Biochemist: This site offers strands where charged and polar side chains alternate with bare glycines, beside a loop carrying a phenylalanine and glutamates. How does an antibody Fv satisfy such mixed chemistry? The target is a polymer-forming cytoskeletal protein from Acetobacteraceae.

Target: MGGPLPASAAPQRPQAPQEAERRTLVVGKGISLQGTVSDAERLVVEGTVESQMIHAHELNISGTGVFKGEVEVENAEVAGVFDGTITARGNLVIRATGRVLGVARCRRLQVEDGGQLSGRMEMLTDNNPPRMGVPAFPSAEPAEV

Starting Fv: VH: QVQLQESGPGLVKPSETLSLTCTVSGFSVKHFYWHWVRQAPGKGLEWLGVITPKGRTYYNTPFTSRLTISVDTSKNQFSLKLSSVTAADTAVYYCARSLRGLFDHWGQGTLVTVSS VL: EIVLTQSPDFQSVTPKEKVTITCRASQSVDAGLHWYQQKPDQSPKLLIKHAVILESGIPSRFSGSGSGTDFTLTINSLEAEDAATYYCQQSYNSILTFGQGTKLEIK

Predicted complex (target, then binder):
Amino acid sequence: MGGPLPASAAPQRPQAPQEAERRTLVVGKGISLQGTVSDAERLVVEGTVESQMIHAHELNISGTGVFKGEVEVENAEVAGVFDGTITARGNLVIRATGRVLGVARCRRLQVEDGGQLSGRMEMLTDNNPPRMGVPAFPSAEPAEV
Amino acid sequence: QVQLQESGPGLVKPSETLSLTCTVSGFSVKHFYWHWVRQAPGKGLEWLGVITPKGRTYYNTPFTSRLTISVDTSKNQFSLKLSSVTAADTAVYYCARSLRGLFDHWGQGTLVTVSS
Amino acid sequence: EIVLTQSPDFQSVTPKEKVTITCRASQSVDAGLHWYQQKPDQSPKLLIKHAVILESGIPSRFSGSGSGTDFTLTINSLEAEDAATYYCQQSYNSILTFGQGTKLEIK
Repeated sequence: MGGPLPASAAPQRPQAPQEAERRTLVVGKGISLQGTVSDAERLVVEGTVESQMIHAHELNISGTGVFKGEVEVENAEVAGVFDGTITARGNLVIRATGRVLGVARCRRLQVEDGGQLSGRMEMLTDNNPPRMGVPAFPSAEPAEV
Repeated sequence: QVQLQESGPGLVKPSETLSLTCTVSGFSVKHFYWHWVRQAPGKGLEWLGVITPKGRTYYNTPFTSRLTISVDTSKNQFSLKLSSVTAADTAVYYCARSLRGLFDHWGQGTLVTVSS
Repeated sequence: EIVLTQSPDFQSVTPKEKVTITCRASQSVDAGLHWYQQKPDQSPKLLIKHAVILESGIPSRFSGSGSGTDFTLTINSLEAEDAATYYCQQSYNSILTFGQGTKLEIK
């Protein structure tokens, strides 16, 4: 997390509020974002994003959305096009209209009937992150505040 | 439309410095990886080096002592300087963008001849 | 460094034939191998990424296969505009390299 959040102690409820107060960025239809985003908890892509690397907690690529580049999240849902390397440390869900091209790294994978994964799939484990050889070409560095 | 355009002198004397600039439109130069690749006449492609969004550079081994790649964000440009050139440095020079180590956008190339 | 060796260096081909070009890496590059087409007096154009994925806008007669050290670019039913030089390129490590190229000419 980028900022100082009182994440665990103050909200002692049995269930979390749905999507309330999450730092969300929506790249709407027709919008093209180039670069990176810091401190976003949820990124929703309805337009186009081109980025060397984005870190967030959740990624949602809608049916109109296109993401090119690299992303690291906890959970991702793809109904549009992802082209590059996606790491979902928890769940990666490829919807019926979704296409993931390149490299997908995730702990759990769900592909709906019609969804596509083309390229390479690497399963993540708790203490054995997938390393397939020498380090890859240097990727985009995270933005510094 | 995204365009990369190389510019600079087409003739450089031996032992001098070859200097090229790539002008980028359609992207902000500060957000991506920018490369120089060259091709000697009748020969294949040779990767020279890259500059990252944070300004770090990585050069192909034979060029580490002679090559400088830099960025001018105010002009949306990046540049190549290759010192102490010889006839072996005669080539078409391309600028290019990469995402994940593959080149998805290329300039049109500019021929640089090293001759006395 | 990772050396990419293409075969053949040159091939004279007839339209509508199937063409196969190979690229061998001196060590495993996993799927980090990409193919480019370069027509005379033009800049290279990305054809195949990650060994097997066709770039958007590239005709379906082009395909790629392989992983590790041995890779193949295939053109099913060659067309006249496919006369070009083809290069493989690896992105497995921080020093990028290209194969020496394979030139295709039309008979």

Structural biologist: All the structures and binding effects we discuss are predicted, and none is measured. Numbering runs sequentially along each chain. At the start, VH R97 pairs with target E50, VH R56 with target E141, VL D30 with target R120 and VL K49 with target D83. VH H35, VH V50 and VL L96 gather around target F137.

Biochemist: What comes of V to I at VH position 50, with R to K at VH position 100?

Structural biologist: That pair comes out behind the starting design in the prediction. VH V50 rests on target F137, while VH R100 lies against target E70 and hydrogen-bonds to target T85. Both replacements are conservative, yet the variant cannot be placed reliably, so there are no new contacts to show which one hurts.

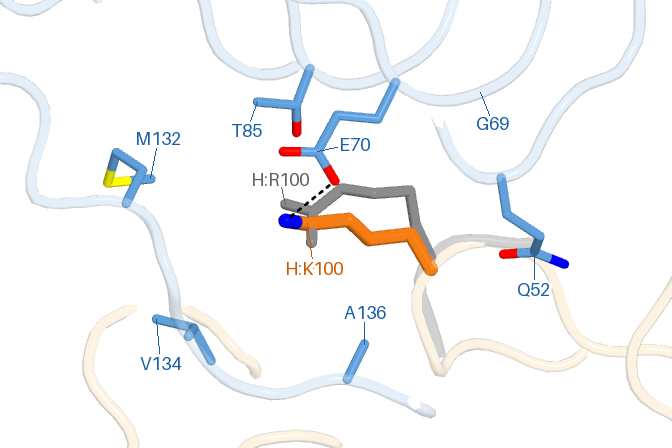
R to K at VH position 100, with the old side chain gray, the new one orange, and target residues, including E70 and T85, blue. Only one of the repeated predictions is pictured each time, with dashes for its possible hydrogen bonds; the text goes by what most predictions agree on, which may be fewer bonds.

Biochemist: And L to Q at VH position 99, with L to V at VL position 96?

Structural biologist: It comes out far behind in the prediction, with no trustworthy pose. VH L99 fits against target Q52, K68 and G69, and VL L96 meets target F137. Making one leucine polar and shortening the other could weaken both patches.

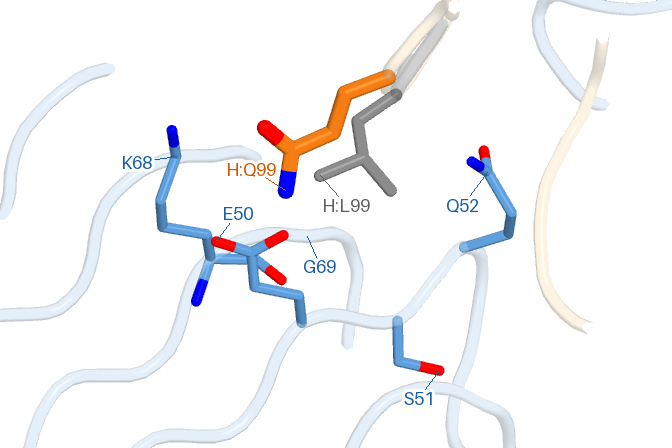
L to Q at VH position 99, near target Q52, K68 and G69.

Biochemist: How about D to S at VL position 30 and N to S at VL position 93?

Structural biologist: The prediction puts this round behind. Serine cannot keep the salt bridge from VL D30 to target R120, whereas VL N93 only grazes target F137. The lost charge is a plausible cause, but the new complex is too uncertain to show it.

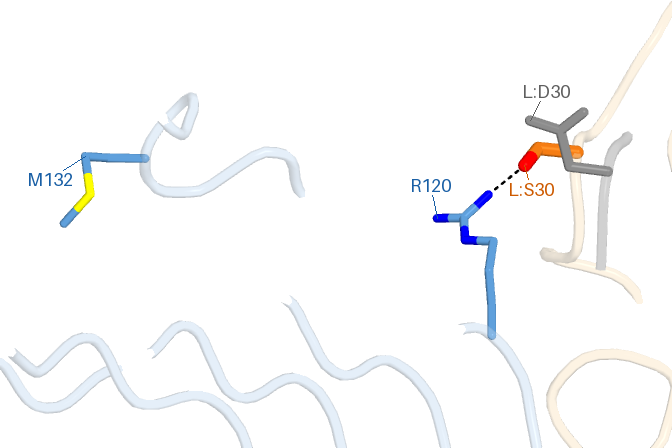
D to S at VL position 30, with target R120 and M132.

Biochemist: What about I to Y at VL position 53, plus S to V at VL position 94?

Structural biologist: Far behind in the prediction, and without a dependable structure. VL I53 sits against target L101 and S118, where a tyrosine ring may be too bulky. VL S94 hardly reaches target F137, though its replacement could also contribute.

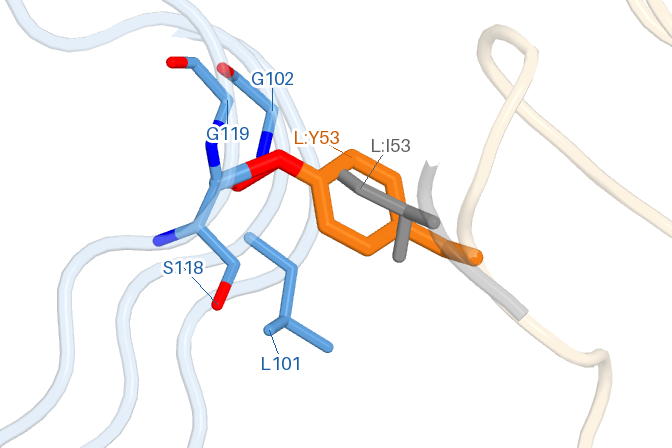
I to Y at VL position 53, beside target L101 and S118.

Biochemist: Suppose it is I to M at VL position 53, with Y to L at VL position 92?

Structural biologist: This also comes out far behind in the prediction. Methionine is longer and more flexible than isoleucine and may fit poorly by target L101. VL Y92 brushes the target loop around P135 to F137. No reliable pose emerges, and the two effects cannot be separated.

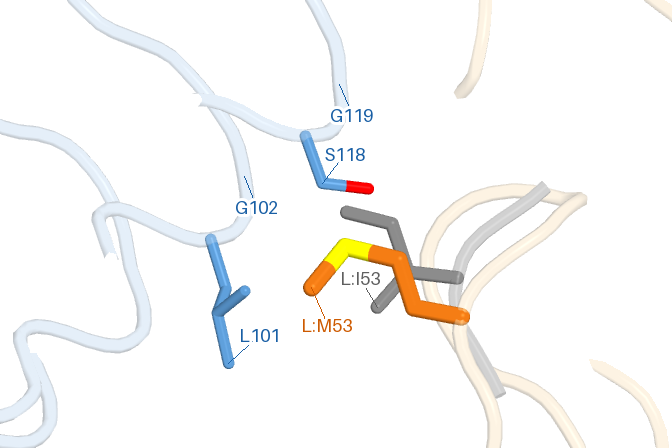
I to M at VL position 53, with target L101, G102, S118 and G119.

Biochemist: What does R to P at VH position 100 do alone?

Structural biologist: It comes out ahead in the prediction and becomes the running best. The arginine's contacts with target E70 and T85 go, hydrogen bond included, and proline settles against target G84. Glycine leaves the backbone exposed, so a compact residue may suit this spot better than a long, charged one.

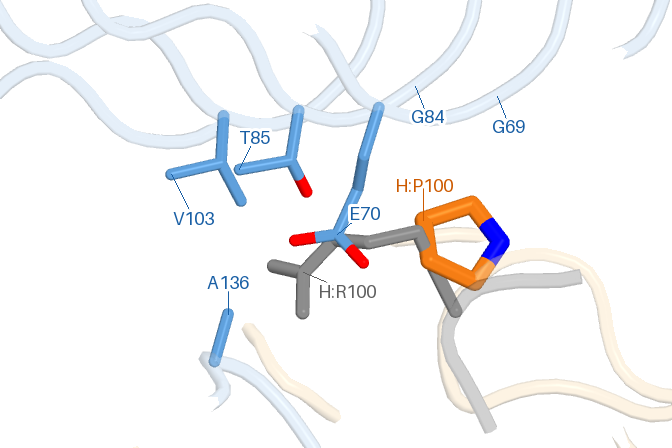
R to P at VH position 100, near target E70, G84 and T85.

Biochemist: From there, what about I to V at VL position 53 and N to S at VL position 93?

Structural biologist: The pair comes out ahead in the prediction, and both are carried forward. In the preceding complex, VL I53 touches target L101, G102, S118 and G119; valine keeps only L101. VL S93 skims target F137, much as the asparagine does. Elsewhere, VH Y58 gains contact with target F137, and VH L99 with target E50. A smaller side chain at VL position 53 may let the Fv seat better, but neither replacement is tested alone.

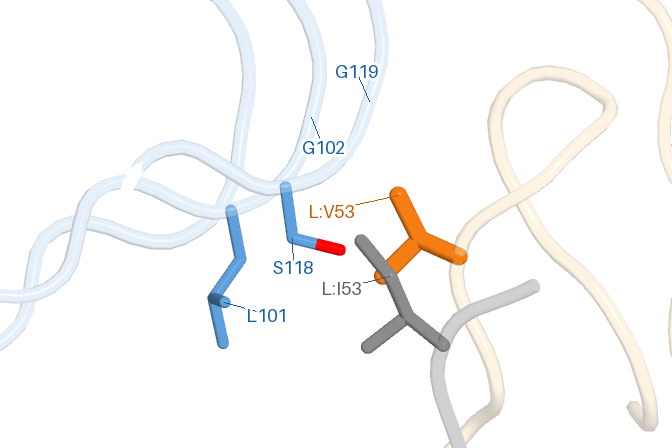
I to V at VL position 53, with target L101, G102, S118 and G119.

Biochemist: Next is R to L at VH position 97, with S to K at VL position 91.

Structural biologist: That comes out behind the running best in the prediction. VH R97 loses its salt bridge to target E50, and the leucine scarcely reaches target Q52. VL S91 lightly touches target F137, while the lysine finds no steady partner. The Fv also shifts, losing the backbone hydrogen bond from VH S98 to target Q52. These lost polar links may explain the decline.

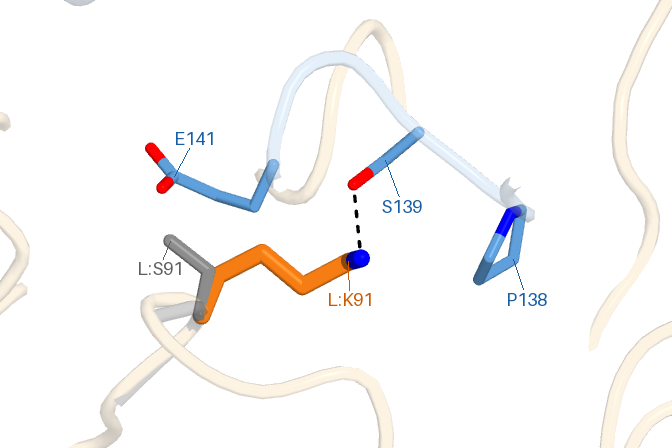
S to K at VL position 91, with the old binder laid onto the new pose near target P138, S139 and E141.

Biochemist: And R to G at VH position 97, with S to D at VL position 93?

Structural biologist: In the prediction it falls far behind. Glycine cannot pair with target E50 and may loosen the loop, while aspartate adds a charge where VL S93 skims target F137. Either could matter, and there is no credible pose to inspect.

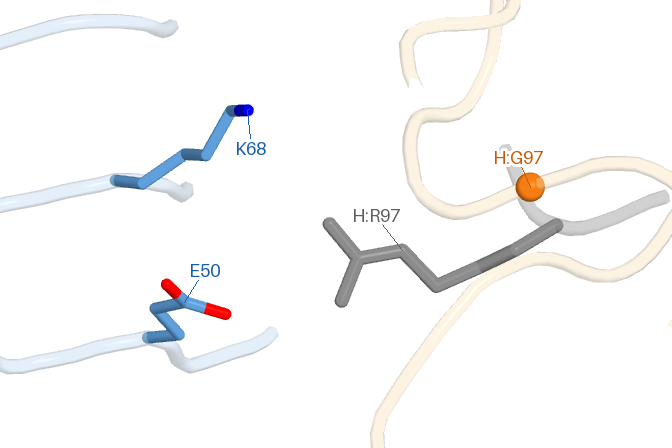
R to G at VH position 97, with target E50 and K68.

Biochemist: What happens with just L to R at VH position 102?

Structural biologist: It comes out behind in the prediction. The leucine has no stable target contact, whereas arginine forms a salt bridge with target D83. VL H50 also gains a hydrogen bond to that aspartate, and VL D30 regains its bridge to target R120, but VH F32 and VH L99 both lose target Q52. The contacts do not clearly explain the result; perhaps the lost packing outweighs the new pairs.

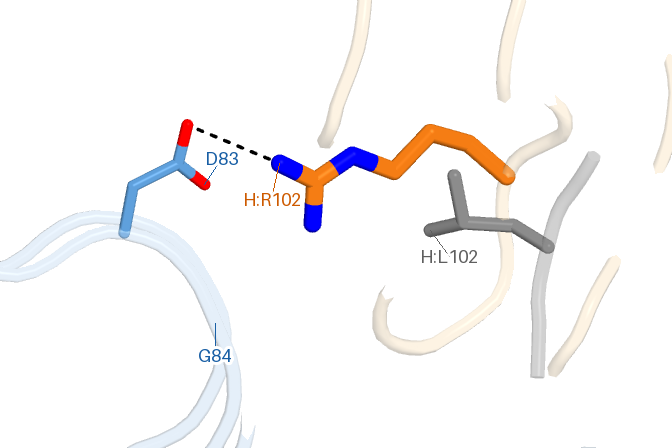
L to R at VH position 102, near target D83 and G84.

Biochemist: And H to N at VH position 31?

Structural biologist: The prediction places it behind. Histidine lies against target Q34 and G35. Asparagine keeps the G35 contact and hydrogen-bonds to the Q34 backbone, while VH L99 loses touch with target E50. I infer that the new bond does not make up for the histidine's fit.

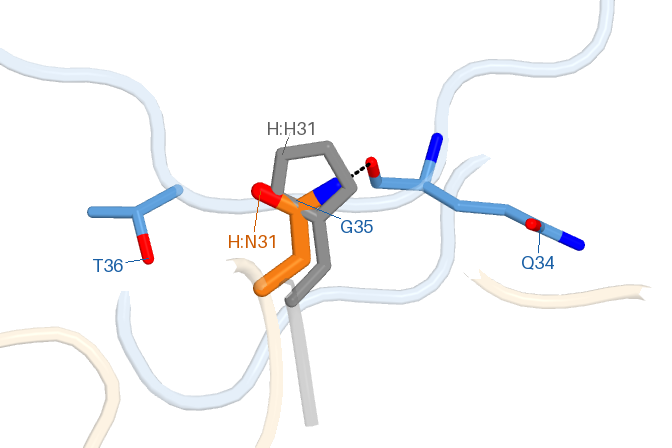
H to N at VH position 31, beside target Q34, G35 and T36.

Biochemist: What about H to Y at VH position 31, with L to Q at VH position 99?

Structural biologist: Together they come out far behind in the prediction. Tyrosine meets target G35 and Q52 instead of Q34 and G35. Where VH L99 covers target E50, Q52, K68 and G69, glutamine only brushes the last two. The pose moves, and VH S98 loses its bond to target Q52. Both rounds with this glutamine fare badly, suggesting that the leucine matters, although neither isolates it.

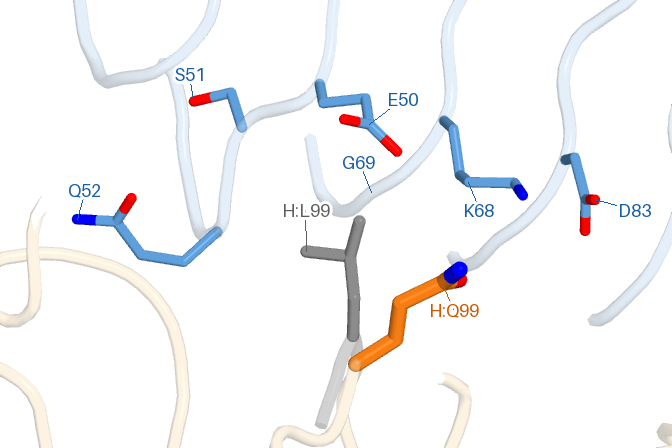
L to Q at VH position 99, with target E50, Q52, K68 and G69.

Biochemist: Then R to Y at VH position 97 and H to T at VL position 50?

Structural biologist: Far behind again in the prediction, with no convincing placement. Tyrosine lacks the charge to pair with target E50, and threonine removes the ring that VL H50 lays over target G102 and V103. Either loss could be responsible.

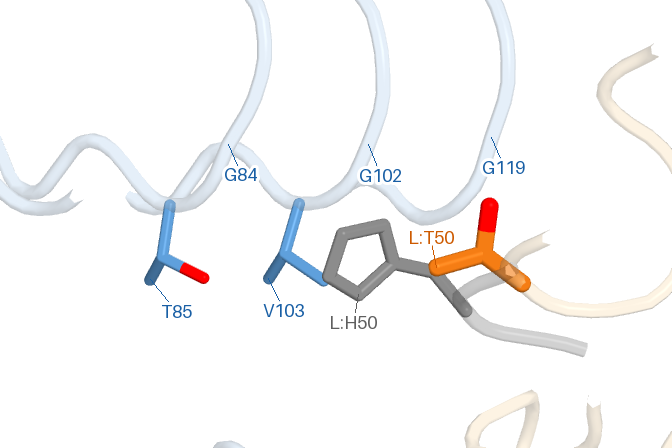
H to T at VL position 50, near target G102 and V103.

Biochemist: How do W to I at VH position 47 and T to R at VH position 52 fare?

Structural biologist: They come out about level in the prediction, so the running best stays. The hydrogen bond from VH T52 to target E141 becomes a salt bridge, and the arginine also reaches target F137. However, the pose shifts, and that phenylalanine loses VH H35 and its faint contact with VH position 47. Gains and losses may cancel.

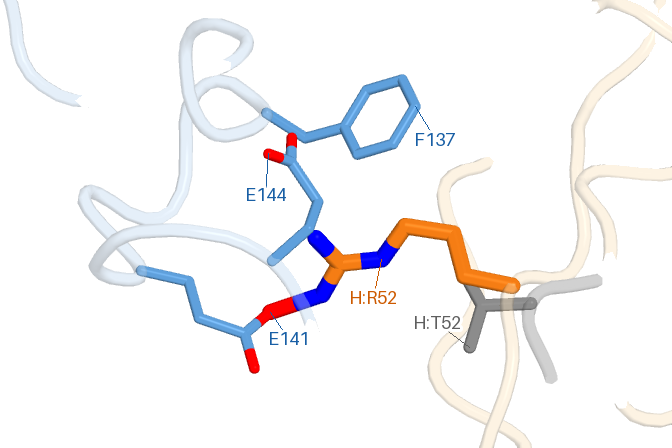
T to R at VH position 52, with target F137, E141 and E144.

Biochemist: What of S to T at VH position 98, with P to S at VH position 100?

Structural biologist: This pair comes out ahead in the prediction and becomes the running best. VH T98 keeps the backbone hydrogen bond to target Q52. VH P100 rests on target G69 and G84, whereas serine hydrogen-bonds to the G69 backbone. Target K68 no longer sits near the like charge of VH R97, though it loses a salt bridge with VH D104, and VH L99 loses target E50. The new bond and reduced repulsion may help, but the credit belongs to the pair.

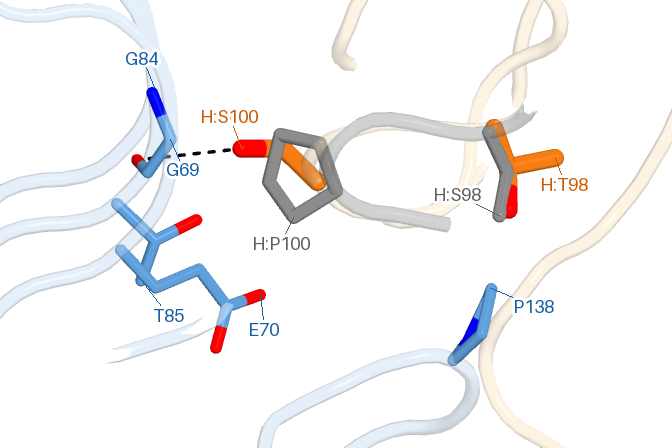
P to S at VH position 100 and S to T at VH position 98, with target G69, E70 and G84.

Biochemist: And T to P at VH position 52, with T to R at VH position 98?

Structural biologist: The prediction has it roughly even, and neither is kept. Proline gives up the hydrogen bond to target E141. VH R98 retains the bond to target Q52, which needs only its backbone. VH S28 gains a bond to target Q34, and target K68 again neighbours VH R97 and VH D104, while VH Y33 and VL L96 lose packing against the target loop. The trade appears balanced.

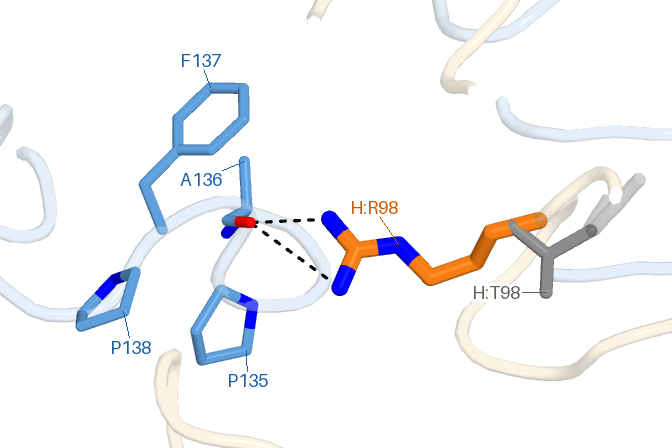
T to R at VH position 98, near target P135, A136, F137 and P138.

Biochemist: Which design is best overall?

Structural biologist: The one from round fifteen, which comes out far ahead of the start in the prediction, with a confidently modelled interface. Its net replacements are S to T at VH position 98, R to S at VH position 100, I to V at VL position 53 and N to S at VL position 93.

Final Fv: VH: QVQLQESGPGLVKPSETLSLTCTVSGFSVKHFYWHWVRQAPGKGLEWLGVITPKGRTYYNTPFTSRLTISVDTSKNQFSLKLSSVTAADTAVYYCARTLSGLFDHWGQGTLVTVSS VL: EIVLTQSPDFQSVTPKEKVTITCRASQSVDAGLHWYQQKPDQSPKLLIKHAVVLESGIPSRFSGSGSGTDFTLTINSLEAEDAATYYCQQSYSSILTFGQGTKLEIK

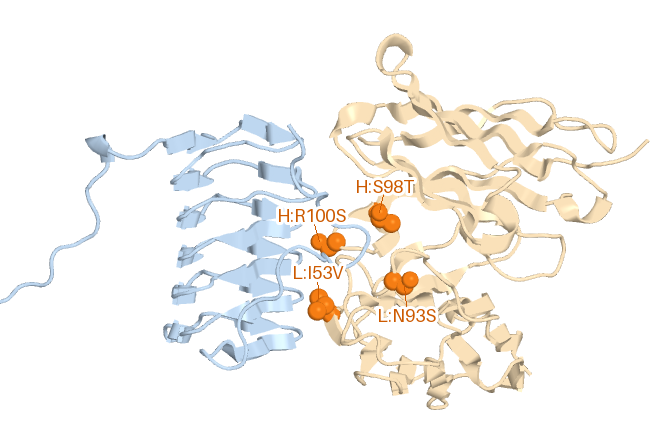
The whole final complex, with the target pale blue, the binder pale orange and the side chains that differ from the start as orange spheres.

Biochemist: So what does this target want from a binder?

Structural biologist: Along the strands, the predictions favor a positive charge at VH position 97 for target E50, leucine at VH position 99 against target Q52, K68 and G69, and histidine at VH position 31 over target Q34 and G35. They favor compact residues at VH position 100, by the target's exposed backbone, and at VL position 53. VH position 98 holds target Q52 through its backbone and accepts varied side chains. The best design also keeps VL K49 paired with target D83, VL H50 over target G102, and a hydrogen bond from VH T52 to target E141. Rings and aliphatic groups from VH Y33, VH H35, VH V50 and VL L96 surround target F137.

The predictions disfavor removing the charge at VH position 97, glutamine at VH position 99 and longer side chains at VL position 53, though these lessons rest on paired replacements. They also caution against trading existing packing for an extra salt bridge or hydrogen bond, as with arginine at VH position 102 or asparagine at VH position 31.